# A minibinder against trehalose 6-phosphate phosphatase

Our target was trehalose 6-phosphate phosphatase from Nonomuraea, an enzyme that removes the phosphate from trehalose 6-phosphate to give trehalose. The sequence we used may cover only one domain of the protein.

Target sequence: MATSRAPLRFAEAVSATVAESARSGFFFDFDGTIAPIMRDPGAVFPVPGAVERLQELARLVDRVAVVSARPAAFLSDRFSAAPHVRLFGLYGMQTVIDGRVRTDAEAEPWTPVMRRLAAEAASELPGEVLVEDKALLVALHYRAVPSLRGAVERWCSHKAAELGLREQYGRMVVELRPPVELDKGTVVLRESETLTRAWYFGDDLSDGRAFDALRGREARDPAFMGVRVAVANGETGDELARLADFTVDRPEDTPTLLDQVISAFPGRRAASHPG

The site lay on the target's helices. P109, W110, P112, V113 and L163 offered a largely nonpolar surface, with A161 and the charged R115, R116 and E162 nearby. Against it stood a 70-residue minibinder.

Starting binder: MVSQAKLDELRERGKERVSDQEWQDFVDVLRLFQSGKVPAAYAQSAAADLQEKVAGDPGLREELAALVRP

Here is the predicted structure of the unmutated complex.
């Protein structure tokens, strides 16, 4: 069991980060953190001011990244104005580096298997099941006919057993993914390896893996400080907030917290426009 | 366990009919099959996709089928 440290004060976390800016990083979930959760997930964009603040942070610290379940191409489209922000899609199986989508080497060989799986789902499940082919994820949505839940779950369980896939359950959806050990925590561990300060902003249980990564790094490295920020919203529970150092009341307030961080950096006259 | 030299030979033989991406997709599934990670049916299906494209070369079609036999 990792040991808890003394409660962190916001001013101290910011000061420690500014002092180590060349070895500091900021990591963000997308949905529910810097973007609203909406009924039409294809219509979701970052909250006003988020992209600009992430880009400004990326000029002040070693790295800024978005870590999301969204496909990397989706993220790239929304962050075109922030070229210094690193984008990690599909739980880290995809990245955007210099505008190009790259696939994780362990995940990449599974692409044709997942494509065939999506075609099998479309062929074998009732037409009311929405099959979403995310290249390395196949999501099976039964919101249109909730009574199909059992059929979808049984189909997914059978395929997961047959192919050794991981199952992931969400709201009216089951996702199948390759058996690679990638999640938001592994991205944070890898991307923060050379850092002494790392902040993670998230809203739900999948972000808990990233919080765990920061806490574990602190337990192993006395020079490391991990800052965990939970962003509240109306869709996910309060479970992440109990594990966080700081809480933001809603995604629309995340840019305000970032302004407080940015304004603490020397020579930030351009960045203090909100203040 | 098929050698890389054999795979290269087959790639060259089918190069006019099969794209680099189609070939890589097949090789990826073949490797998963050979390592026991997917059932033979998946590898056989991937081979069948290539066999359609090289229908005019029965020898190549048979070599692809042989690679994915259990």
């Amino acid at each position: 069991m990792a040991t808890s440290r003394a409660p962190l004060r916001f001013a101290e976390a910011v000061s420690a980060t500014v002092a180590e800016s060349a070895r500091s990083g900021f990591f963000f979930d997308f949905d529910g953190t810097i973007a609203p959760i909406m009924r039409d997930p294809g219509a979701v964009f970052p909250v006003p001011g988020a992209v600009e603040r992430l880009q400004e942070l990326a000029r002040l610290v070693d790295r800024v990244a978005v870590v999301s379940a969204r496909p990397a191409a989706f993220l790239s489209d929304r962050f075109s104005a922030a070229p210094h922000v690193r984008l990690f899609g599909l739980y880290g199986m995809q990245t955007v580096i210099d505008g190009r989508v790259r696939t994780d080497a362990e995940a990449e060989p599974w692409t044709p298997v997942m494509r065939r799986l999506a075609a099998e789902a479309a062929s074998e499940l009732p037409g009311e099941v929405l099959v979403e082919d995310k290249a390395l994820l196949v999501a099976l949505h039964y919101r249109a006919v909730p009574s199909l839940r059992g059929a979808v779950e049984r189909w997914c369980s059978h395929k997961a057993a047959e192919l050794g896939l991981r199952e992931q359950y969400g709201r009216m959806v089951v996702e199948l993914r390759p058996p690679v050990e990638l999640d938001k925590g592994t991205v944070v561990l890898r991307e923060s390896e050379t850092l002494t300060r790392a902040w993670y902003f998230g809203d739900d249980l999948s972000d808990g893996r990233a919080f765990d990564a920061l806490r574990g790094r602190e337990a192993r490295d006395p020079a490391f400080m991990g800052v965990r920020v939970a962003v509240a919203n109306g869709e996910t529970g309060d479970e992440l907030a109990r594990l966080a150092d700081f809480t933001v009341d809603r995604p629309e307030d995340t840019p305000t917290l970032l302004d407080q961080v940015i304004s603490a950096f020397p020579g930030r006259r351009a960045a203090s426009h909100p203040g | 366990m098929v050698s890389q030299a054999k795979l290269d030979e087959l790639r060259e033989r089918g190069k006019e009919r099969v794209s680099d991406q189609e070939w890589q997709d097949f090789v990826d599934v073949l490797r998963l099959f050979q390592s026991g990670k997917v059932p033979a049916a998946y590898a056989q299906s991937a081979a069948a996709d290539l066999q359609e494209k090289v229908a005019g070369d029965p020898g190549l079609r048979e070599e692809l089928a042989a690679l994915v036999r259990p």

In the starting model, the binder's helix 2 laid D25, D28, V29 and L32 along the target's P109, W110 and P112, with D25 also forming a salt bridge to R115. The binder's loop residues K37, V38 and P39 reached the target's W110, E162 and L163. From helix 3, Y42 rested against the target's V113, R116 and L163 and hydrogen-bonded to E120, while S45 and D49 made polar contacts with R116.

Every structure and verdict here came from computation, and no experiment backs the predicted quality of these interfaces. A script chose the mutations, all in the binder, and each variant was built on and compared with the best design so far, the incumbent.

## 1. D28E/Y42N

We begin with D28E/Y42N, which the calculation disfavored. In helix 2, D28 had touched the target's P109, and in helix 3, Y42 had spanned V113, R116 and L163. The variant could not be placed reliably on the target, so we had no new contacts to read. Trading a broad aromatic ring for a small amide plausibly cost nonpolar contact, but the longer acid at 28 may also have contributed.

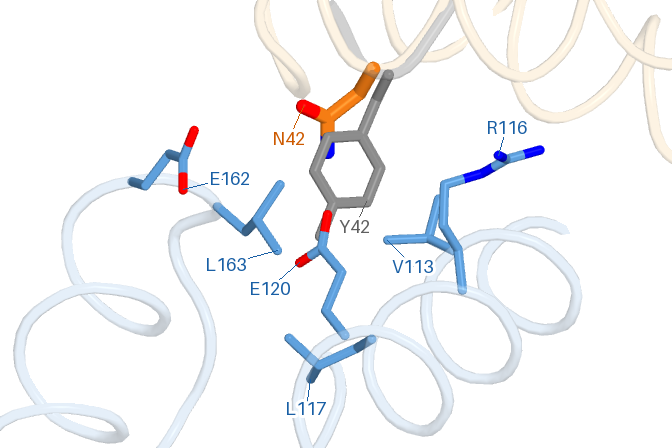
Y42N, with the variant laid onto the earlier design's pose near the target's V113, R116, E120 and L163, showing the old side chain in gray, the new one in orange and target residues in blue. Dashes in these pictures mark polar contacts in a single prediction; the text follows the consensus of the predictions, so the two can differ.

## 2. Y42D

Y42D on its own was disfavored by the calculation, and again no dependable binding arrangement emerged. Aspartate might seem a good partner for the target's R116. However, it brought a charge to the nonpolar V113 and L163, and to the neighborhood of the acidic E120. We could infer that this spot was poorly suited to a short, polar side chain.

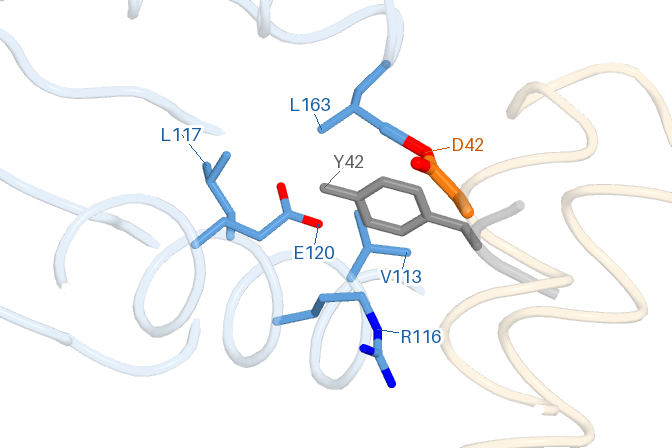
Y42D beside the target's V113, R116, E120 and L163.

## 3. P39K

The calculation also went against P39K. The binder's P39 had sat in the loop, touching the target's E162 and L163, and with lysine there the model settled on no trustworthy pose. Proline restricts the backbone, so its removal may have loosened the loop in this particular design, though we had no contacts to confirm that. The starting design remained the incumbent.

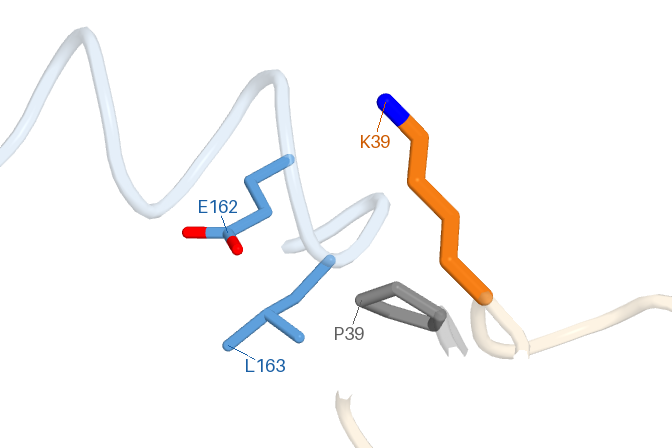
P39K near the target's E162 and L163.

## 4. D28S

D28S was favored by the calculation. Aspartate had touched only the target's P109, whereas serine met both P109 and P112. Proline rings offer a carboxylate no compensation for the water it gives up, so a small, neutral residue probably sat more comfortably there. The gain came even though the binder's V29 lost touch with P112 and its D49 lost the salt bridge to R116. This variant became the incumbent.

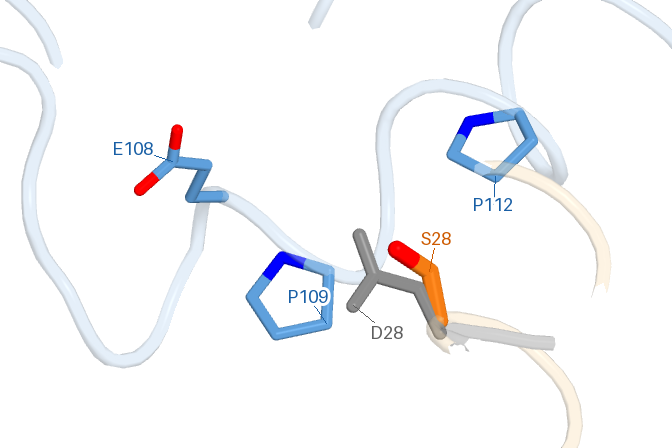
D28S with the target's E108, P109 and P112.

## 5. P39R/Y42V

Next came P39R/Y42V, and the calculation favored it. By now the binder's P39 only grazed the target's E162 and L163, and arginine likewise only brushed A161 and E162. Valine at 42 kept the contact with L163 while giving up those with V113 and R116. Elsewhere, the binder's V29 returned to P112.

So position 42 did not require a ring, and valine may have succeeded where asparagine and aspartate had not because it was nonpolar. The contacts did not fully explain the gain, and neither mutation could be credited alone. Both joined D28S in the incumbent.

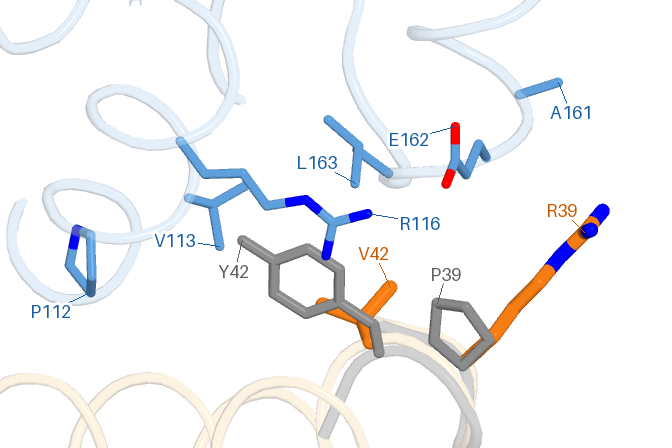
P39R/Y42V with the target's V113, R116, A161, E162 and L163.

## 6. V29N/L32F

V29N/L32F was strongly disfavored by the calculation. These helix 2 residues had covered the heart of the nonpolar patch, V29 against the target's P112 and L32 against P109 and W110. With one made polar and the other enlarged, no credible pose remained. Either change could have spoiled the fit, and this variant could not separate them.

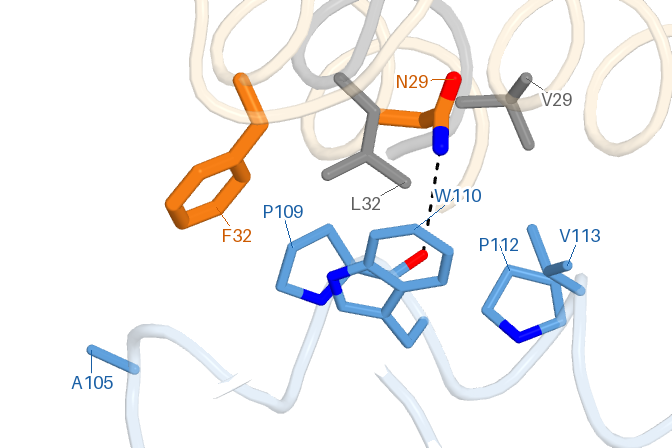
V29N/L32F near the target's P109, W110, P112 and V113.

## 7. D25Q

With D25Q, the variant was disfavored by the calculation. The binder's D25 had combined contact with the target's P112 and a salt bridge to R115. Glutamine still touched P112, reached T111 and hydrogen-bonded to E108, but the salt bridge was gone and the binder shifted.

In the new pose, its V29 moved from P112 to P109, V42 met W110, and R39 hydrogen-bonded to the backbone of A161. Meanwhile S28 left P112 and L32 left W110. The acid had probably helped hold helix 2 in register, and the new hydrogen bonds did not make up for its loss.

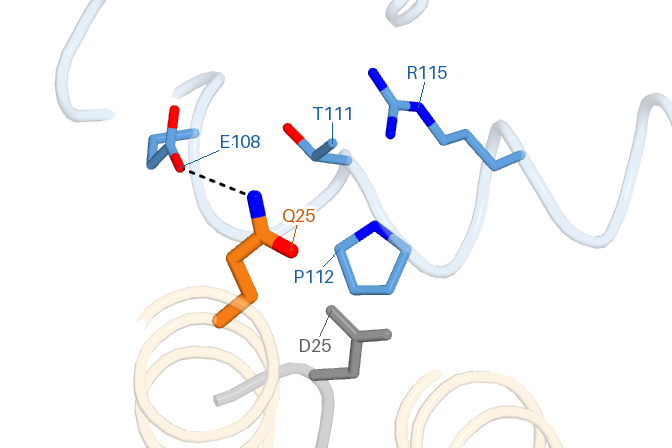
D25Q with the target's E108, T111, P112 and R115.

## 8. A46Y

The calculation favored A46Y. Alanine, in helix 3, had made no consistent contact with the target. Tyrosine reached across to lie against P112 and R116 and hydrogen-bonded to the backbone of P112 and V113. It likely suited this spot because its ring could cover both a proline and an arginine side chain while its hydroxyl found a polar partner. A46Y was carried forward into the incumbent.

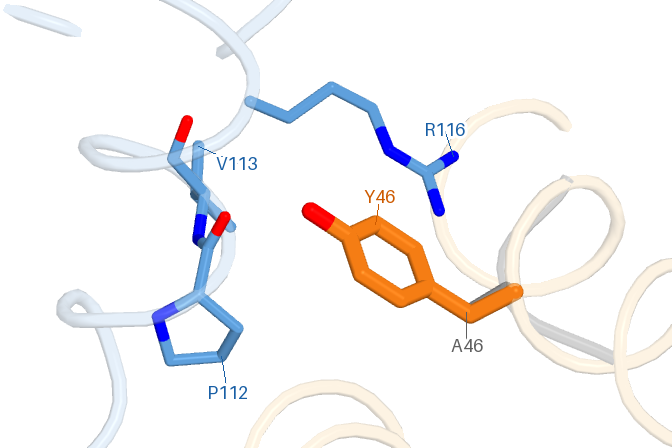
A46Y with the target's P112, V113 and R116.

## 9. Q21W

Q21W came out disfavored by the calculation. The binder's Q21, in helix 2, had only skimmed the target's R115, and tryptophan found no lasting contact at all. An aromatic ring can stack on arginine, but here it probably just added exposed nonpolar surface at the rim of the interface.

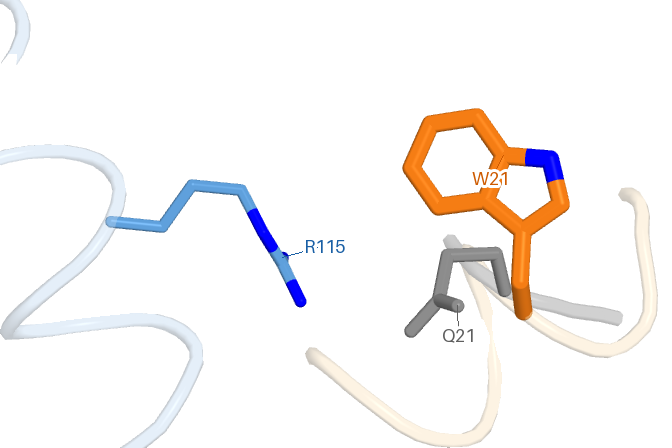
Q21W near the target's R115.

## 10. Y46I

Y46I, too, was disfavored by the calculation. Isoleucine touched the target's V113 and R116, but it lost tyrosine's contact with P112 and had no hydroxyl for the backbone hydrogen bonds. The salt bridge from the binder's D49 to R116, which had reappeared in the incumbent, was also lost. Nonpolar bulk alone apparently could not replace tyrosine's reach and polar tip.

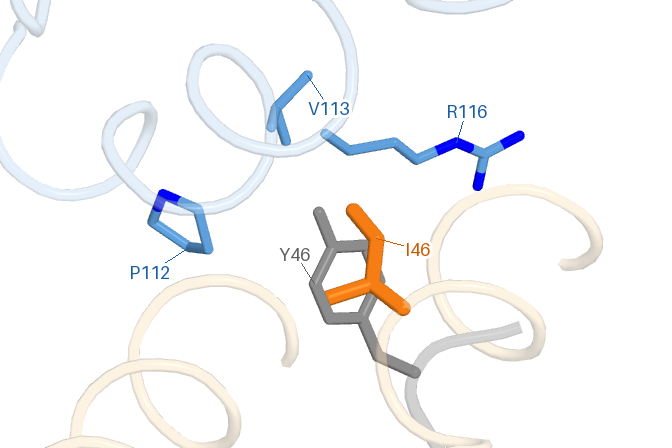
Y46I with the target's P112, V113 and R116.

## 11. R39E/D49E

The calculation was essentially indifferent to R39E/D49E. In the binder's loop, glutamate at 39 gave up arginine's faint contact with the target's A161 and E162. In helix 3, glutamate at 49 preserved the salt bridge to R116. Unless the two effects cancelled, the charge at 39 mattered little and either acid could serve at 49. The incumbent kept R39 and D49.

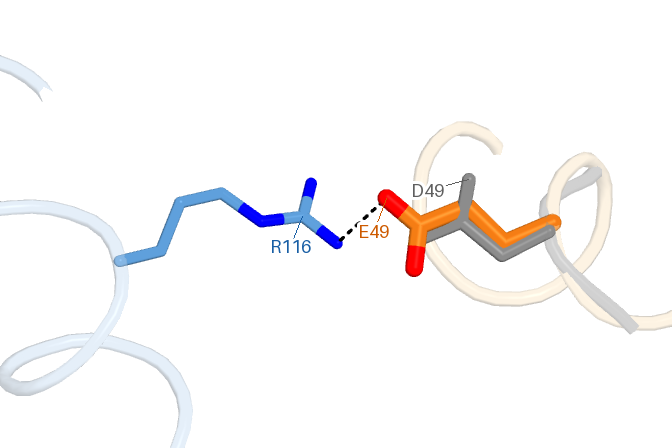
D49E with the target's R116.

## 12. S28V

For S28V, the verdict of the calculation was unfavorable. Valine touched the target's P109 and P112 just as serine had, so the contacts did not explain the difference. Its branched side chain may have been too bulky for so close an approach. Taken with the earlier aspartate result, this suggested that position 28 preferred a residue both small and uncharged.

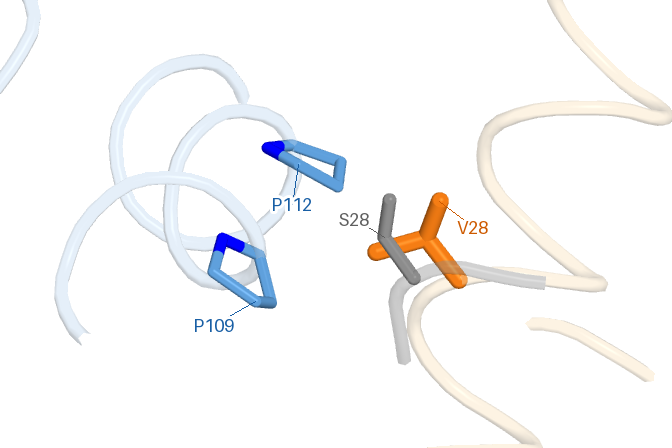
S28V with the target's P109 and P112.

## 13. L32F

L32F, now by itself, was heavily disfavored by the calculation. Leucine had nestled against the target's P109 and W110, and with phenylalanine the binder had no reliable placement. This mutation was therefore enough to cause a large setback without V29N, whose own effect stayed unknown. Since both side chains are nonpolar, shape was the likelier problem.

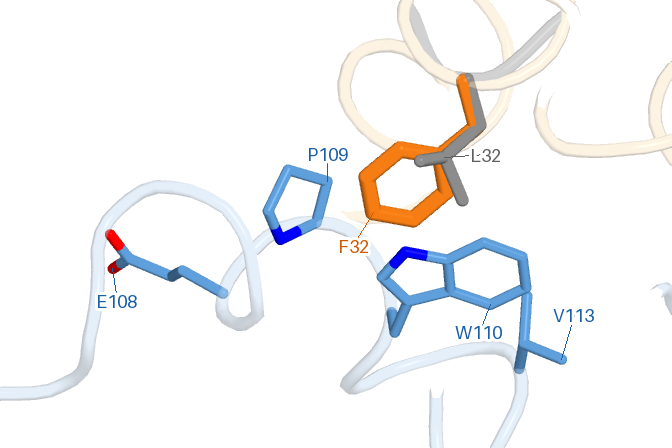
L32F, with the variant laid onto the earlier design's pose near the target's P109, W110 and V113.

## 14. L32Y

The calculation sharply disfavored L32Y as well. Once more, leucine's fit against the target's P109 and W110 gave way to an uncertain pose. Adding a hydroxyl did not rescue the ring, which supported the inference that this space could not accommodate a large, flat side chain.

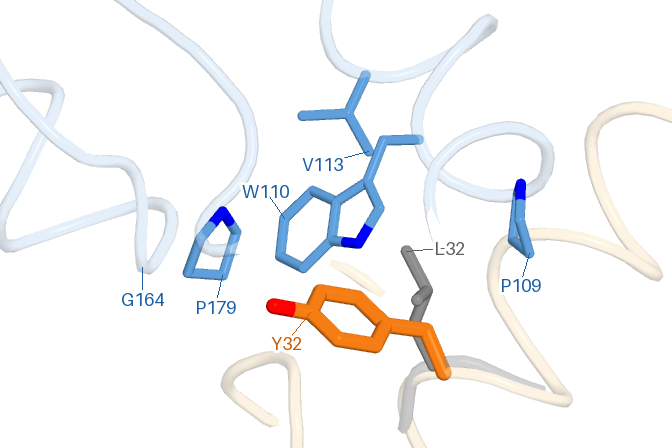
L32Y, with the variant laid onto the earlier design's pose near the target's P109, W110 and V113.

## 15. Y46P/D49E

Y46P/D49E was disfavored by the calculation. Proline kept none of tyrosine's contacts with the target's P112, V113 and R116, and glutamate at 49 no longer held on to R116. Because D49E had kept its salt bridge in an earlier variant, proline was the likelier cause. It removed the ring and, lacking a backbone NH, may also have distorted helix 3.

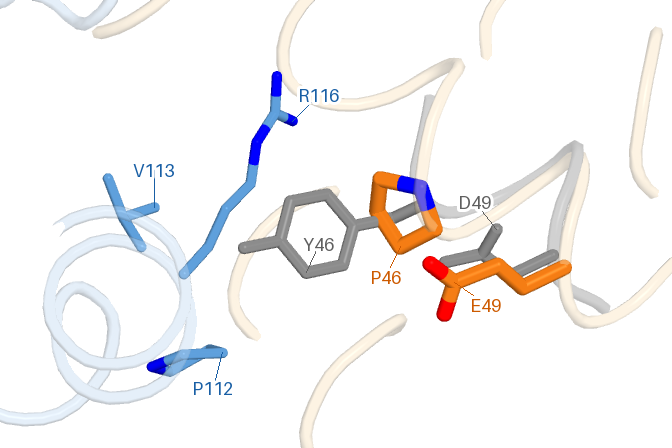
Y46P/D49E near the target's P112, V113 and R116.

## 16. K37L

K37L was neither favored nor disfavored by the calculation. At this position in the binder's loop, lysine and leucine both lay against the target's W110. Lysine's hydrocarbon stem probably already supplied the useful surface, so the incumbent stayed as it was.

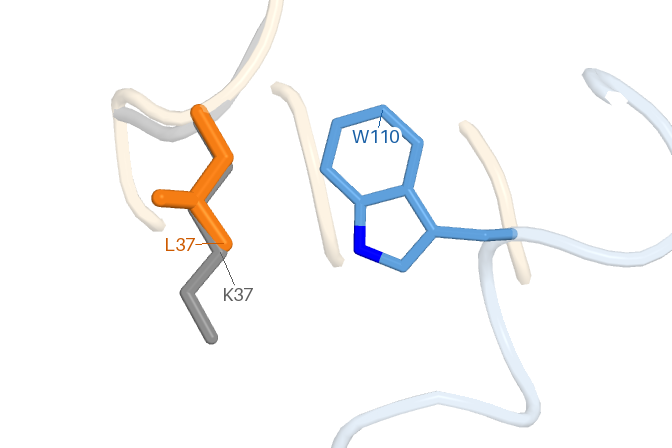
K37L with the target's W110.

## The best design and what the target wants

The best design was the eighth variant, carrying D28S/P39R/Y42V/A46Y. The calculation favored it by a wide margin over the start and predicted its interface with confidence.

Final binder: MVSQAKLDELRERGKERVSDQEWQDFVSVLRLFQSGKVRAAVAQSYAADLQEKVAGDPGLREELAALVRP

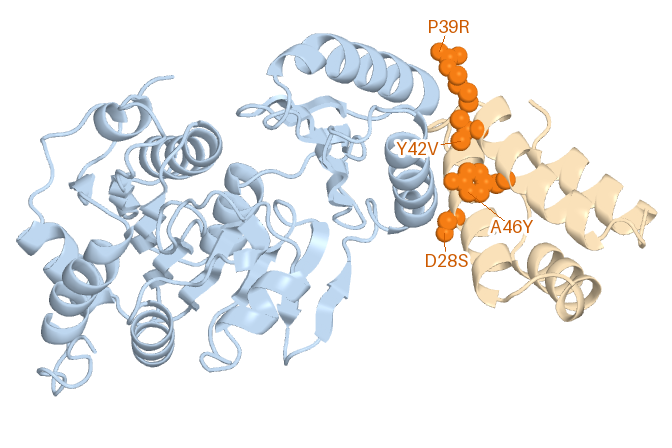
The whole final complex, with the target in pale blue, the binder in pale orange and the side chains that differ from the start as orange spheres.

The predictions favored close-fitting cover for the target's P109, W110 and P112. On the binder, that meant a small, neutral serine at 28 and leucine at 32, with V29 against P112 and with V38 and either lysine or leucine at 37 against W110. Position 42 did well with a nonpolar side chain facing the target's L163, while 46 called for tyrosine, with both its ring and its hydroxyl.

Around that core, the favored design paired acids with the target's arginines: D25 with R115, and D49 with R116, supported by a hydrogen bond from S45. Glutamate also seemed acceptable at 49, and the charge at 39 appeared unimportant, although lysine had been disfavored there in the starting design.

Above all, the predictions advised against aromatic rings at the binder's position 32. They also discouraged short polar residues at 42, an acid or valine at 28, removing the charge at 25, isoleucine or proline at 46, and tryptophan at 21, where it found nothing to hold.